# Substitutions in a minibinder against a HIRAN domain-containing protein

A proline set within a helix was the most distinctive residue of this site on a HIRAN domain-containing protein from Lentimicrobium saccharophilum. The site also took in a leucine-rich N-terminal helix and neighbouring strands. The binder had 76 residues and three helices.

Target sequence: MNRLEFLKQILAGFGGFWLAGKRAEAKPAEKPEPVSLGIMPVAGYRYYDGKKIENRIKPGDKARLKREPENKYDRDAIAVYIMGHKIGYIPRRHNPVIALMMDQQANVNATIAYVNKEEEEEGRVWVEVSV

Starting binder: MSTADLVRLLIRLAKRSGGRPEVAQVIVASAFNLAIGRTDDEEKRERIMDIVEEYVFRGKPPVEALEEILEVVESQ

The two are predicted to dock like this:
């Protein structure tokens, strides 16, 4: 693991998943490449509709983020949708940054990083958020 | 919005977040990824990595780390 990868891993936290063999090298892009804000689990996945469509969820699929500024439990709440189904939320440790960027109208994108089918609860579906 | 503009927003977020370490770490991580991903200068990348190492390993406060990252991003 080189210095850059090591620092990215430490800042992302321990106890997460490892994607080294699954993350293909990015090909050169003619446009500025998105910058990842992190790979994070979809919080609350088991309480929403993700399991109903899980067999159709693939790495690289686009997810839609929806701000919930009127959420009485968390002003920074961000719901995650895929294929029109709500599958959970952006975790609270990540959502202040992402909510700020969305509220400032930065171009925030979310894609499925992978599905951990061995995980039965939290950490089942992971998203990468970028700007 | 430029990389510098985004880092400035992250500095303001860090100052108002009340010192929660888990949020501060995500803020520093975000600034790091933005600066590293949008800087082609290897000396700048090494400077940014040095700053983050000071934060992670040597107790540099998160706002100070963010401000130093901004200085690198804005440097010629």
């Amino acid at each position: 693991m080189n210095r850059l990868e090591f620092l990215k891993q430490i800042l992302a936290g321990f106890g997460g998943f490892w994607l080294a063999g699954k993350r293909a090298e990015a090909k050169p892009a003619e446009k500025p490449e998105p910058v990842s804000l992190g790979i994070m689990p979809v919080a609350g996945y088991r309480y929403y509709d993700g399991k109903k469509i899980e067999n159709r969820i693939k790495p690289g699929d686009k997810a839609r983020l929806k701000r919930e500024p009127e959420n009485k439990y968390d002003r920074d709440a961000i719901a995650v949708y895929i294929m029109g189904h709500k599958i959970g939320y952006i975790p609270r440790r990540h959502n202040p940054v992402i909510a700020l960027m969305m509220d400032q109208q930065a171009n925030v994108n979310a894609t499925i990083a992978y599905v951990n089918k061995e995980e039965e609860e939290e950490g089942r579906v992971w998203v990468e958020v970028s700007v | 919005m430029s990389t510098a503009d985004l880092v400035r927003l992250l500095i303001r977020l860090a100052k108002r977040s009340g010192g929660r370490p888990e949020v501060a770490q995500v803020i520093v991580a975000s600034a790091f990824n933005l600066a590293i991903g949008r800087t082609d200068d290897e000396e700048k990348r090494e400077r940014i990595m040095d700053i983050v190492e000071e934060y992670v390993f040597r107790g540099k406060p998160p706002v100070e780390a963010l401000e130093e990252i901004l200085e690198v991003v804005e440097s010629q």

All structures were predicted, and the binding outcomes were computed from those models rather than measured.

At the start, binder helix 1 lay against target P96, V97, L100, M101 and Q104. Helix 2 ran from target P96 towards L4 and V35, and helix 3 met the target's N-terminal helix. Each trial was built on the incumbent, the best design so far, and compared with it.

## Trial 1: S30R

When introduced into this binder, S30R severely impaired predicted binding. The small serine on helix 2 had only grazed target L37 and V97, and with arginine the complex could not be modelled reliably. A long, charged side chain may have been hard to accommodate beside these nonpolar residues. The starting design remained the incumbent.

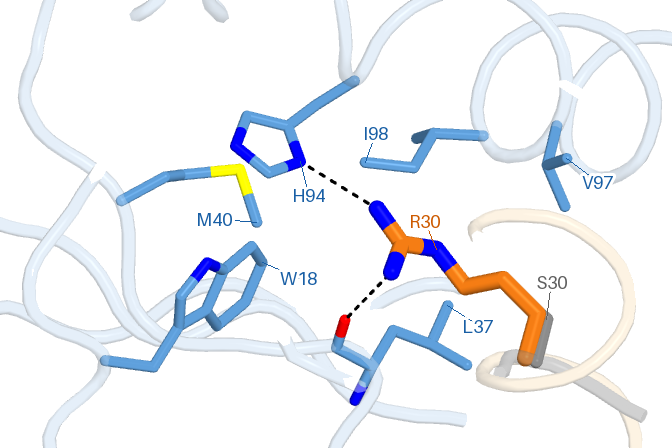
S30R near target L37, H94 and V97, with the old side chain gray, the new one orange and target residues blue. Throughout, dashed lines are the polar contacts of just the one model drawn; the description keeps to bonds found in a majority of the models.

## Trial 2: L13R

Once L13R was adopted, the binder was predicted to bind much more loosely. Leucine on helix 1 had nestled against target P96, V97 and L100, whereas the variant found no dependable placement. This patch probably suited a compact hydrocarbon better than a charge that needs water or a partner. L13 stayed.

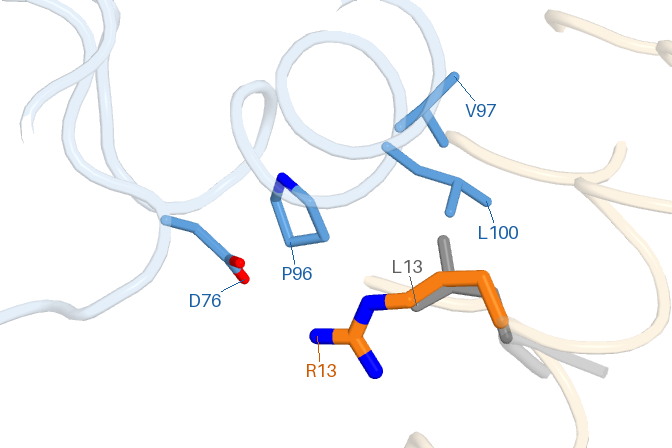
L13R beside target D76, P96, V97 and L100.

## Trial 3: V23L/Q25Y/S30M/F32Y

With V23L/Q25Y/S30M/F32Y in the sequence, predicted affinity was far lower. On helix 2, V23 had touched target P96, Q25 had hydrogen-bonded to the backbone of target I10 and L11, and F32 had covered target L4, L7, K8 and L11. All the replacements, M30 included, were larger, so crowding was plausible, but no trustworthy model emerged to single one out. The set was dropped.

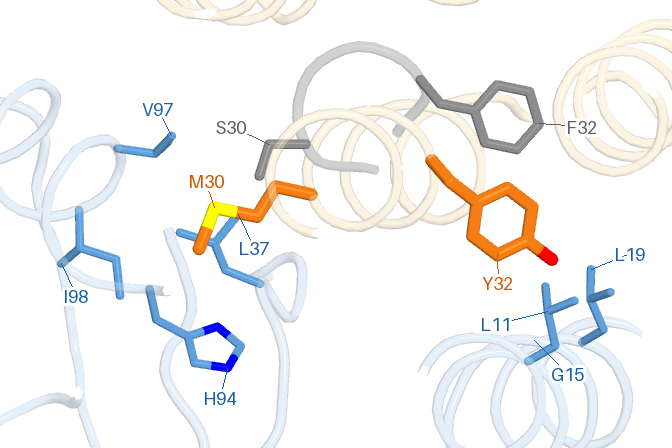
F32Y and S30M among target L11, L37, H94 and V97.

## Trial 4: S17R

When the binder took on S17R, its predicted engagement with the target was greatly enhanced. Serine on helix 1 had made no lasting contact, while arginine formed a salt bridge with D76 in a target loop. Its length and positive charge apparently brought an unused acidic partner within reach. This variant became the incumbent.

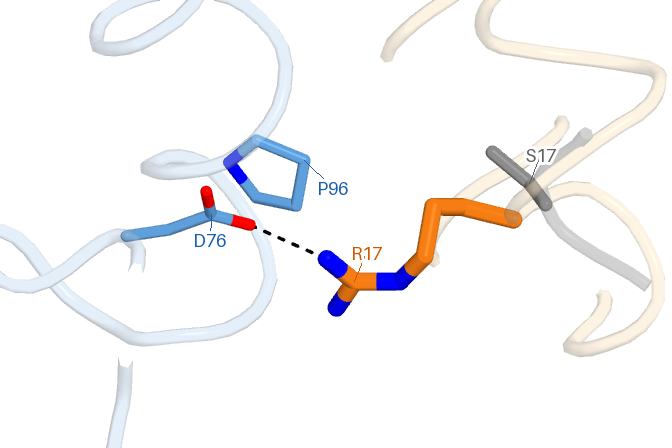
S17R with target D76 and P96.

## Trial 5: N33R

Introduced into the incumbent, N33R impaired predicted binding. Arginine on helix 2 kept asparagine's hydrogen bond to the backbone of target S36 and added contact with target L37, but placed a positive charge near target K8. Binder L6 also lost target M101, and binder V26 lost target H94. Repulsion and these losses may have outweighed the gain, and the substitution was set aside.

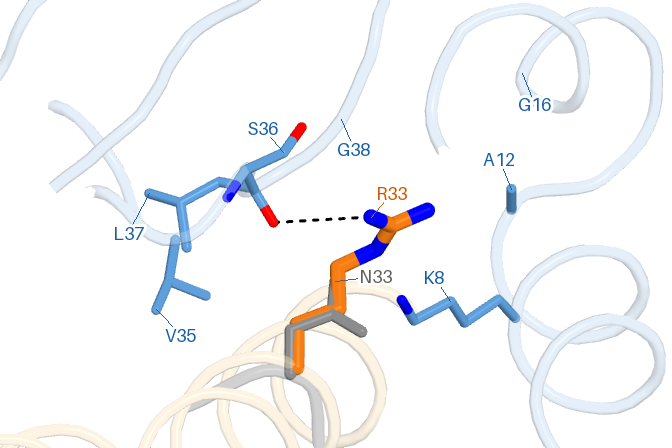
N33R near target K8, S36 and L37.

## Trial 6: A29E/F32L/N33R/L34I

Once A29E/F32L/N33R/L34I was adopted, the binder was predicted to bind more tightly. On helix 2, E29 kept alanine's contact with target L11 and added a salt bridge to target R93. L32 retained only target L4, and I34 moved from target V35 to L37 and V131. R33 lay against target K8 and L37, with its S36 hydrogen bond and the nearby like charge both present. Binder Q25, I27 and R38 each gave up an interaction.

The new salt bridge was a plausible contributor, though this trial could not apportion credit. The whole set entered the incumbent, including an arginine that had been unfavourable alone.

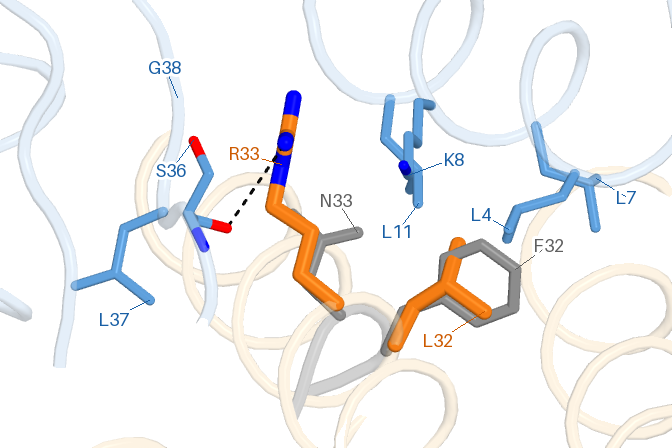
N33R and F32L beside target L4, K8, L11, S36 and L37.

## Trial 7: L10D/E29R/S30N/E53A

With L10D/E29R/S30N/E53A in place, computed affinity fell sharply, and the binder's position became uncertain. Aspartate put a charge where L10 had met target V97 and M101, and asparagine enlarged S30 beside target V97. E29R reversed the charge facing target R93, while E53A removed a salt bridge to target R3. Any of these could have hurt, and none was kept.

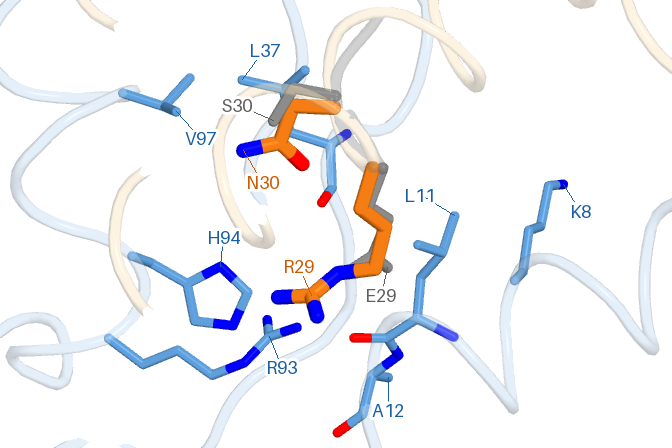
E29R and S30N, with the variant laid onto the earlier design's pose, near target L11, L37, R93 and V97.

## Trial 8: V56L

When the binder took on V56L, its modelled engagement was essentially preserved. Valine on helix 3 had touched target L11, and the longer leucine reached target I10 as well. Binder Q25 also regained backbone hydrogen bonds to both. The added contacts brought no clear benefit, so the incumbent kept V56.

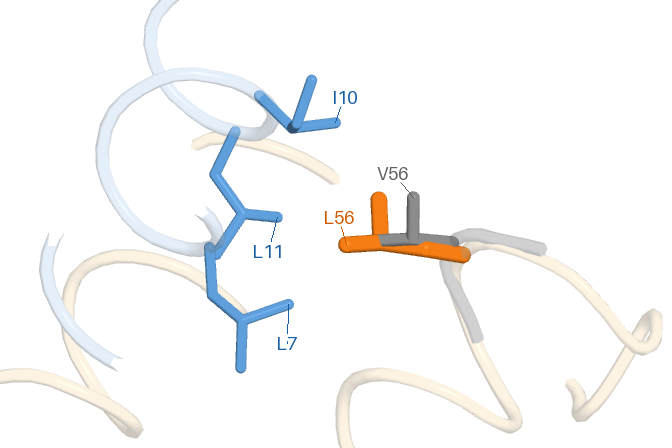
V56L against target L7, I10 and L11.

## Trial 9: L6F/R17F/I27Q/T39D

Introduced together, L6F/R17F/I27Q/T39D badly impaired predicted binding, leaving no credible bound arrangement. L6 had rested against target M101, I27 had brushed target V97, and T39 sat in a loop without a steady partner. Phenylalanine could not replace R17's salt bridge to target D76, a likely cost, although the other substitutions may have contributed. The incumbent stood.

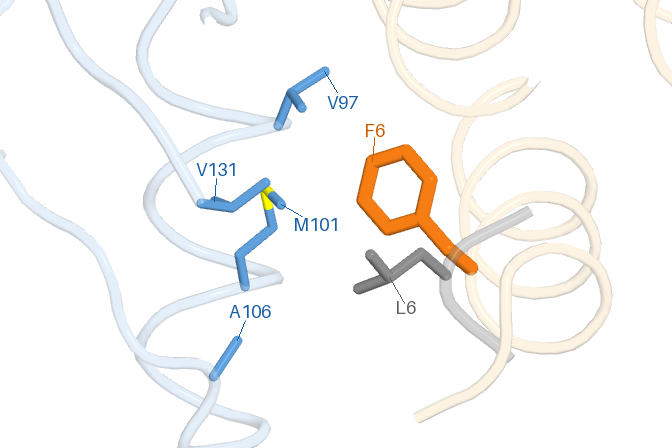
L6F near target V97, M101, A106 and V131.

## Trial 10: E29Q

Once E29Q was adopted, the binder was predicted to bind more loosely. Glutamate had touched target L11 and paired with target R93, whereas glutamine only skimmed target I10 and R93. The binder shifted, and its E53 lost contact with target L7. Since the two side chains are similar in size, the comparison suggested that the negative charge mattered. E29 was retained.

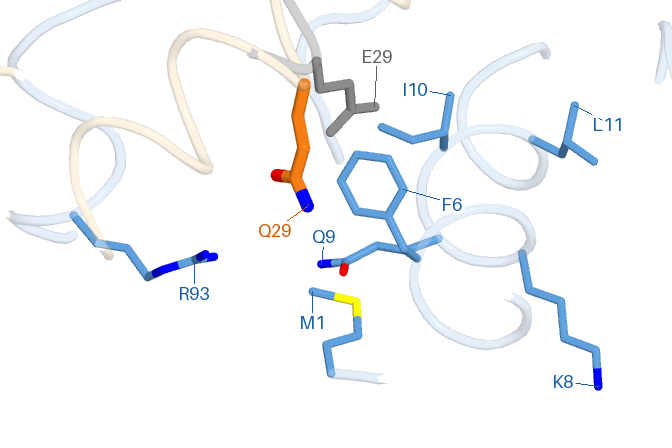
E29Q near target I10, L11 and R93.

## Trial 11: L13Y

With L13Y in the sequence, predicted affinity was much lower. Tyrosine still met target P96 and L100 and added a hydrogen bond to the P96 backbone, but lost leucine's contact with target V97. As the binder moved, its L9 gained target L100 and its E53 left target L7. Like arginine, tyrosine was probably too large and polar for this patch, and it was not carried forward.

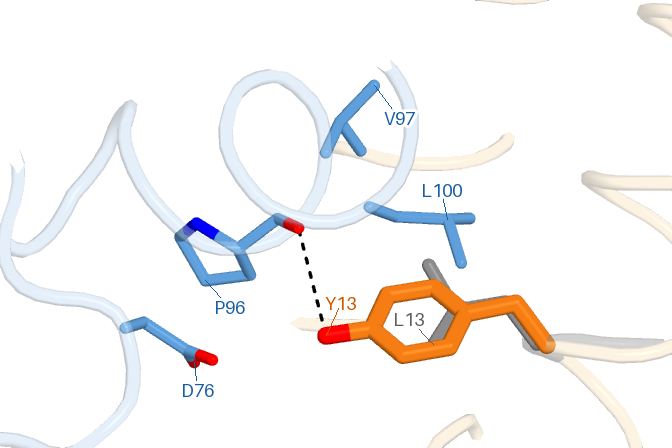
L13Y, with the old binder laid onto the new pose, beside target P96, V97 and L100.

## Trial 12: E29S/S30A/R33N/M49E

When the binder took on E29S/S30A/R33N/M49E, its predicted engagement was heavily impaired. S29 kept target L11 but lost the R93 salt bridge, and A30 barely reached target V97. N33 held the bond to target S36 while giving up target K8 and L37. On helix 3, E49 kept methionine's contacts and added a salt bridge to target R3. Neither that pair nor restored hydrogen bonds from binder Q25 appeared to compensate, so the set was discarded.

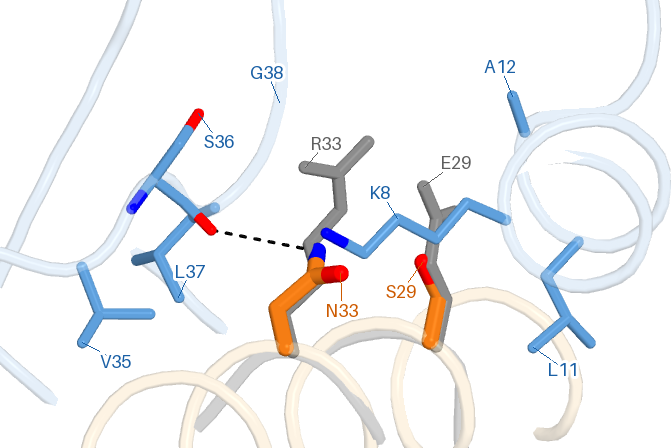
R33N and E29S near target K8, L11, S36 and L37.

## Trial 13: I36V

Introduced into the incumbent, I36V had no appreciable effect on predicted binding. Both side chains on helix 2 touched target L4, suggesting that isoleucine's extra carbon was dispensable. Binder Q25 again recovered its backbone hydrogen bonds without a clear advantage. I36 remained.

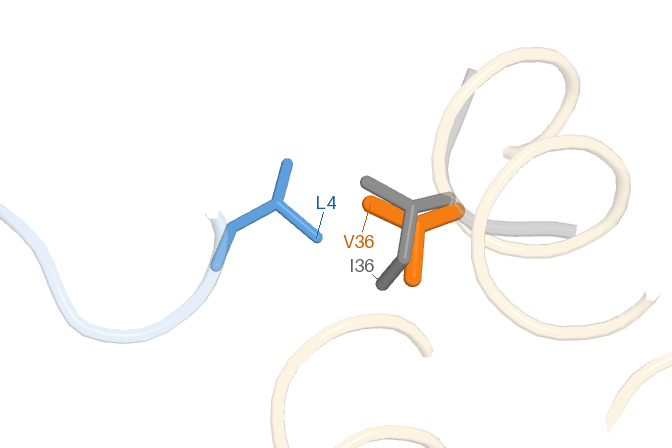
I36V beside target L4.

## Trial 14: L32Y/E43R/M49K/Q76N

Once L32Y/E43R/M49K/Q76N was adopted, the binder was predicted to bind about as before. Y32 lost leucine's contact with target L4, and K49 lost methionine's contacts with target R3, L4 and L7. Binder positions 43 and 76 had no stable partner before or after. The binder shifted and its R38 gained target V35, but the contacts did not explain why the losses cost so little. The incumbent was unchanged.

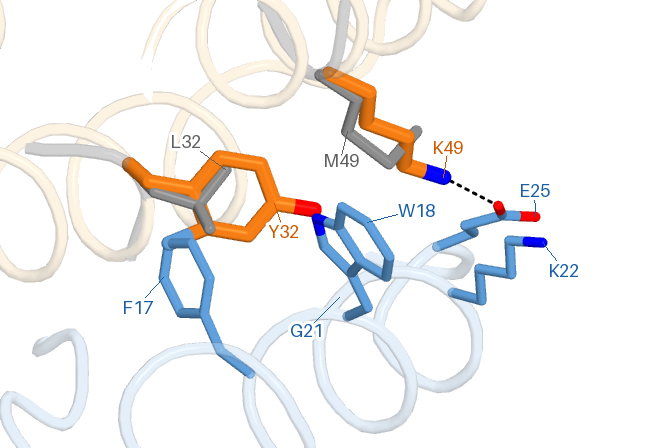
M49K and L32Y, with the old binder laid onto the new pose, near target F17, W18, K22 and E25.

## Trial 15: R17N/S30R/R33L/E46D

With R17N/S30R/R33L/E46D in the sequence, computed affinity dropped steeply. N17 lost target D76 and P96. In a shifted complex, R30 hydrogen-bonded to the backbone of target L11 and L37, while L33 exchanged the target S36 bond for contacts along the N-terminal helix. Binder position 46 still only grazed target R3. Binder E29 also lost target R93, so the missing salt bridges offered a possible explanation. Nothing was carried forward.

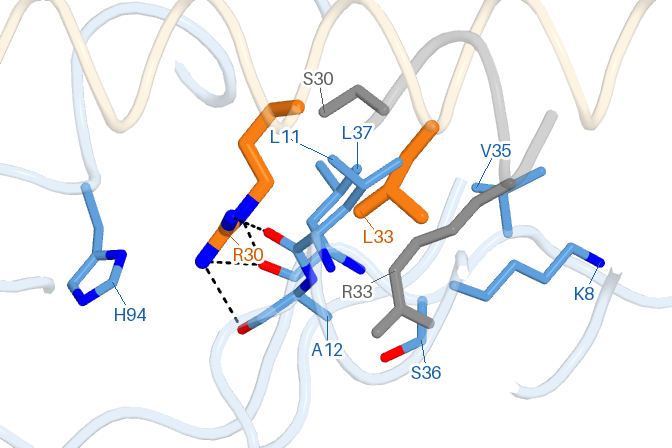
R33L and S30R among target K8, L11, A12, S36 and L37.

## Trial 16: E29A/S30T/R33N/M49E

When the binder took on E29A/S30T/R33N/M49E, its modelled engagement was greatly weakened. A29 kept target L11 without the R93 salt bridge, and T30 preserved contact with target V97. N33 lost target L37 but hydrogen-bonded to target K8 and S36, and E49 again paired with target R3. As in trial 12, losing E29's charge probably contributed, though its share was not isolated. The incumbent held.

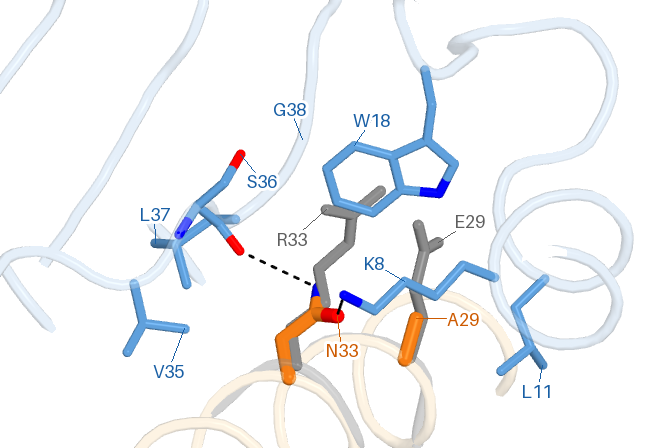
R33N and E29A near target K8, L11, S36 and L37.

## The resulting design

The best design came from trial 6 and carried S17R/A29E/F32L/N33R/L34I. Its interface was confidently modelled, and it was predicted to bind far better than the starting binder.

Final binder: MSTADLVRLLIRLAKRRGGRPEVAQVIVESALRIAIGRTDDEEKRERIMDIVEEYVFRGKPPVEALEEILEVVESQ

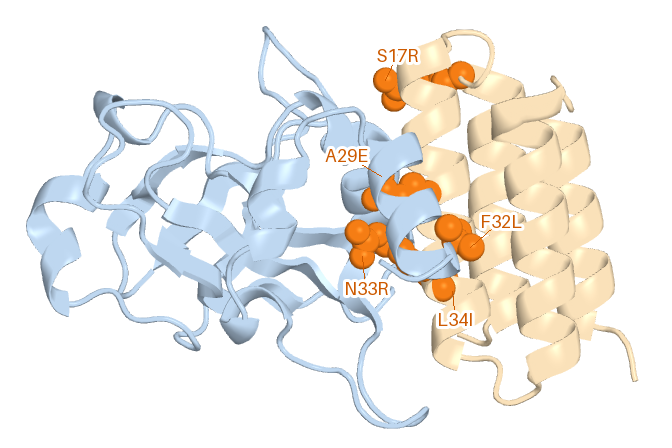
The final complex, with the target pale blue, the binder pale orange and side chains that differ from the start as orange spheres.

## What the target wants from a binder

The predictions favoured nonpolar contacts flanked by complementary charges. Binder L6, L10 and L13 covered the target surface formed by P96, V97, L100 and M101, and leucine at position 13 clearly outperformed arginine and tyrosine. The best-supported charges were arginine at binder position 17, facing target D76, and glutamate at 29, facing target R93.

Serine was the safest choice at binder position 30. Every variant that replaced it had much weaker predicted binding, although only arginine was tested alone. Binder R33 and I34 met the target strands, but R33 was favoured only in combination, and I34 was never isolated. Along the target's N-terminal helix, binder D50 and E53 paired with R3 in the final model, while positions 36 and 56 tolerated modest changes in aliphatic size.

The predictions argued against large polar side chains at binder position 13, arginine at 30, and giving up the charges at 17 or 29. Extra hydrogen bonds or contacts did not by themselves make a design better.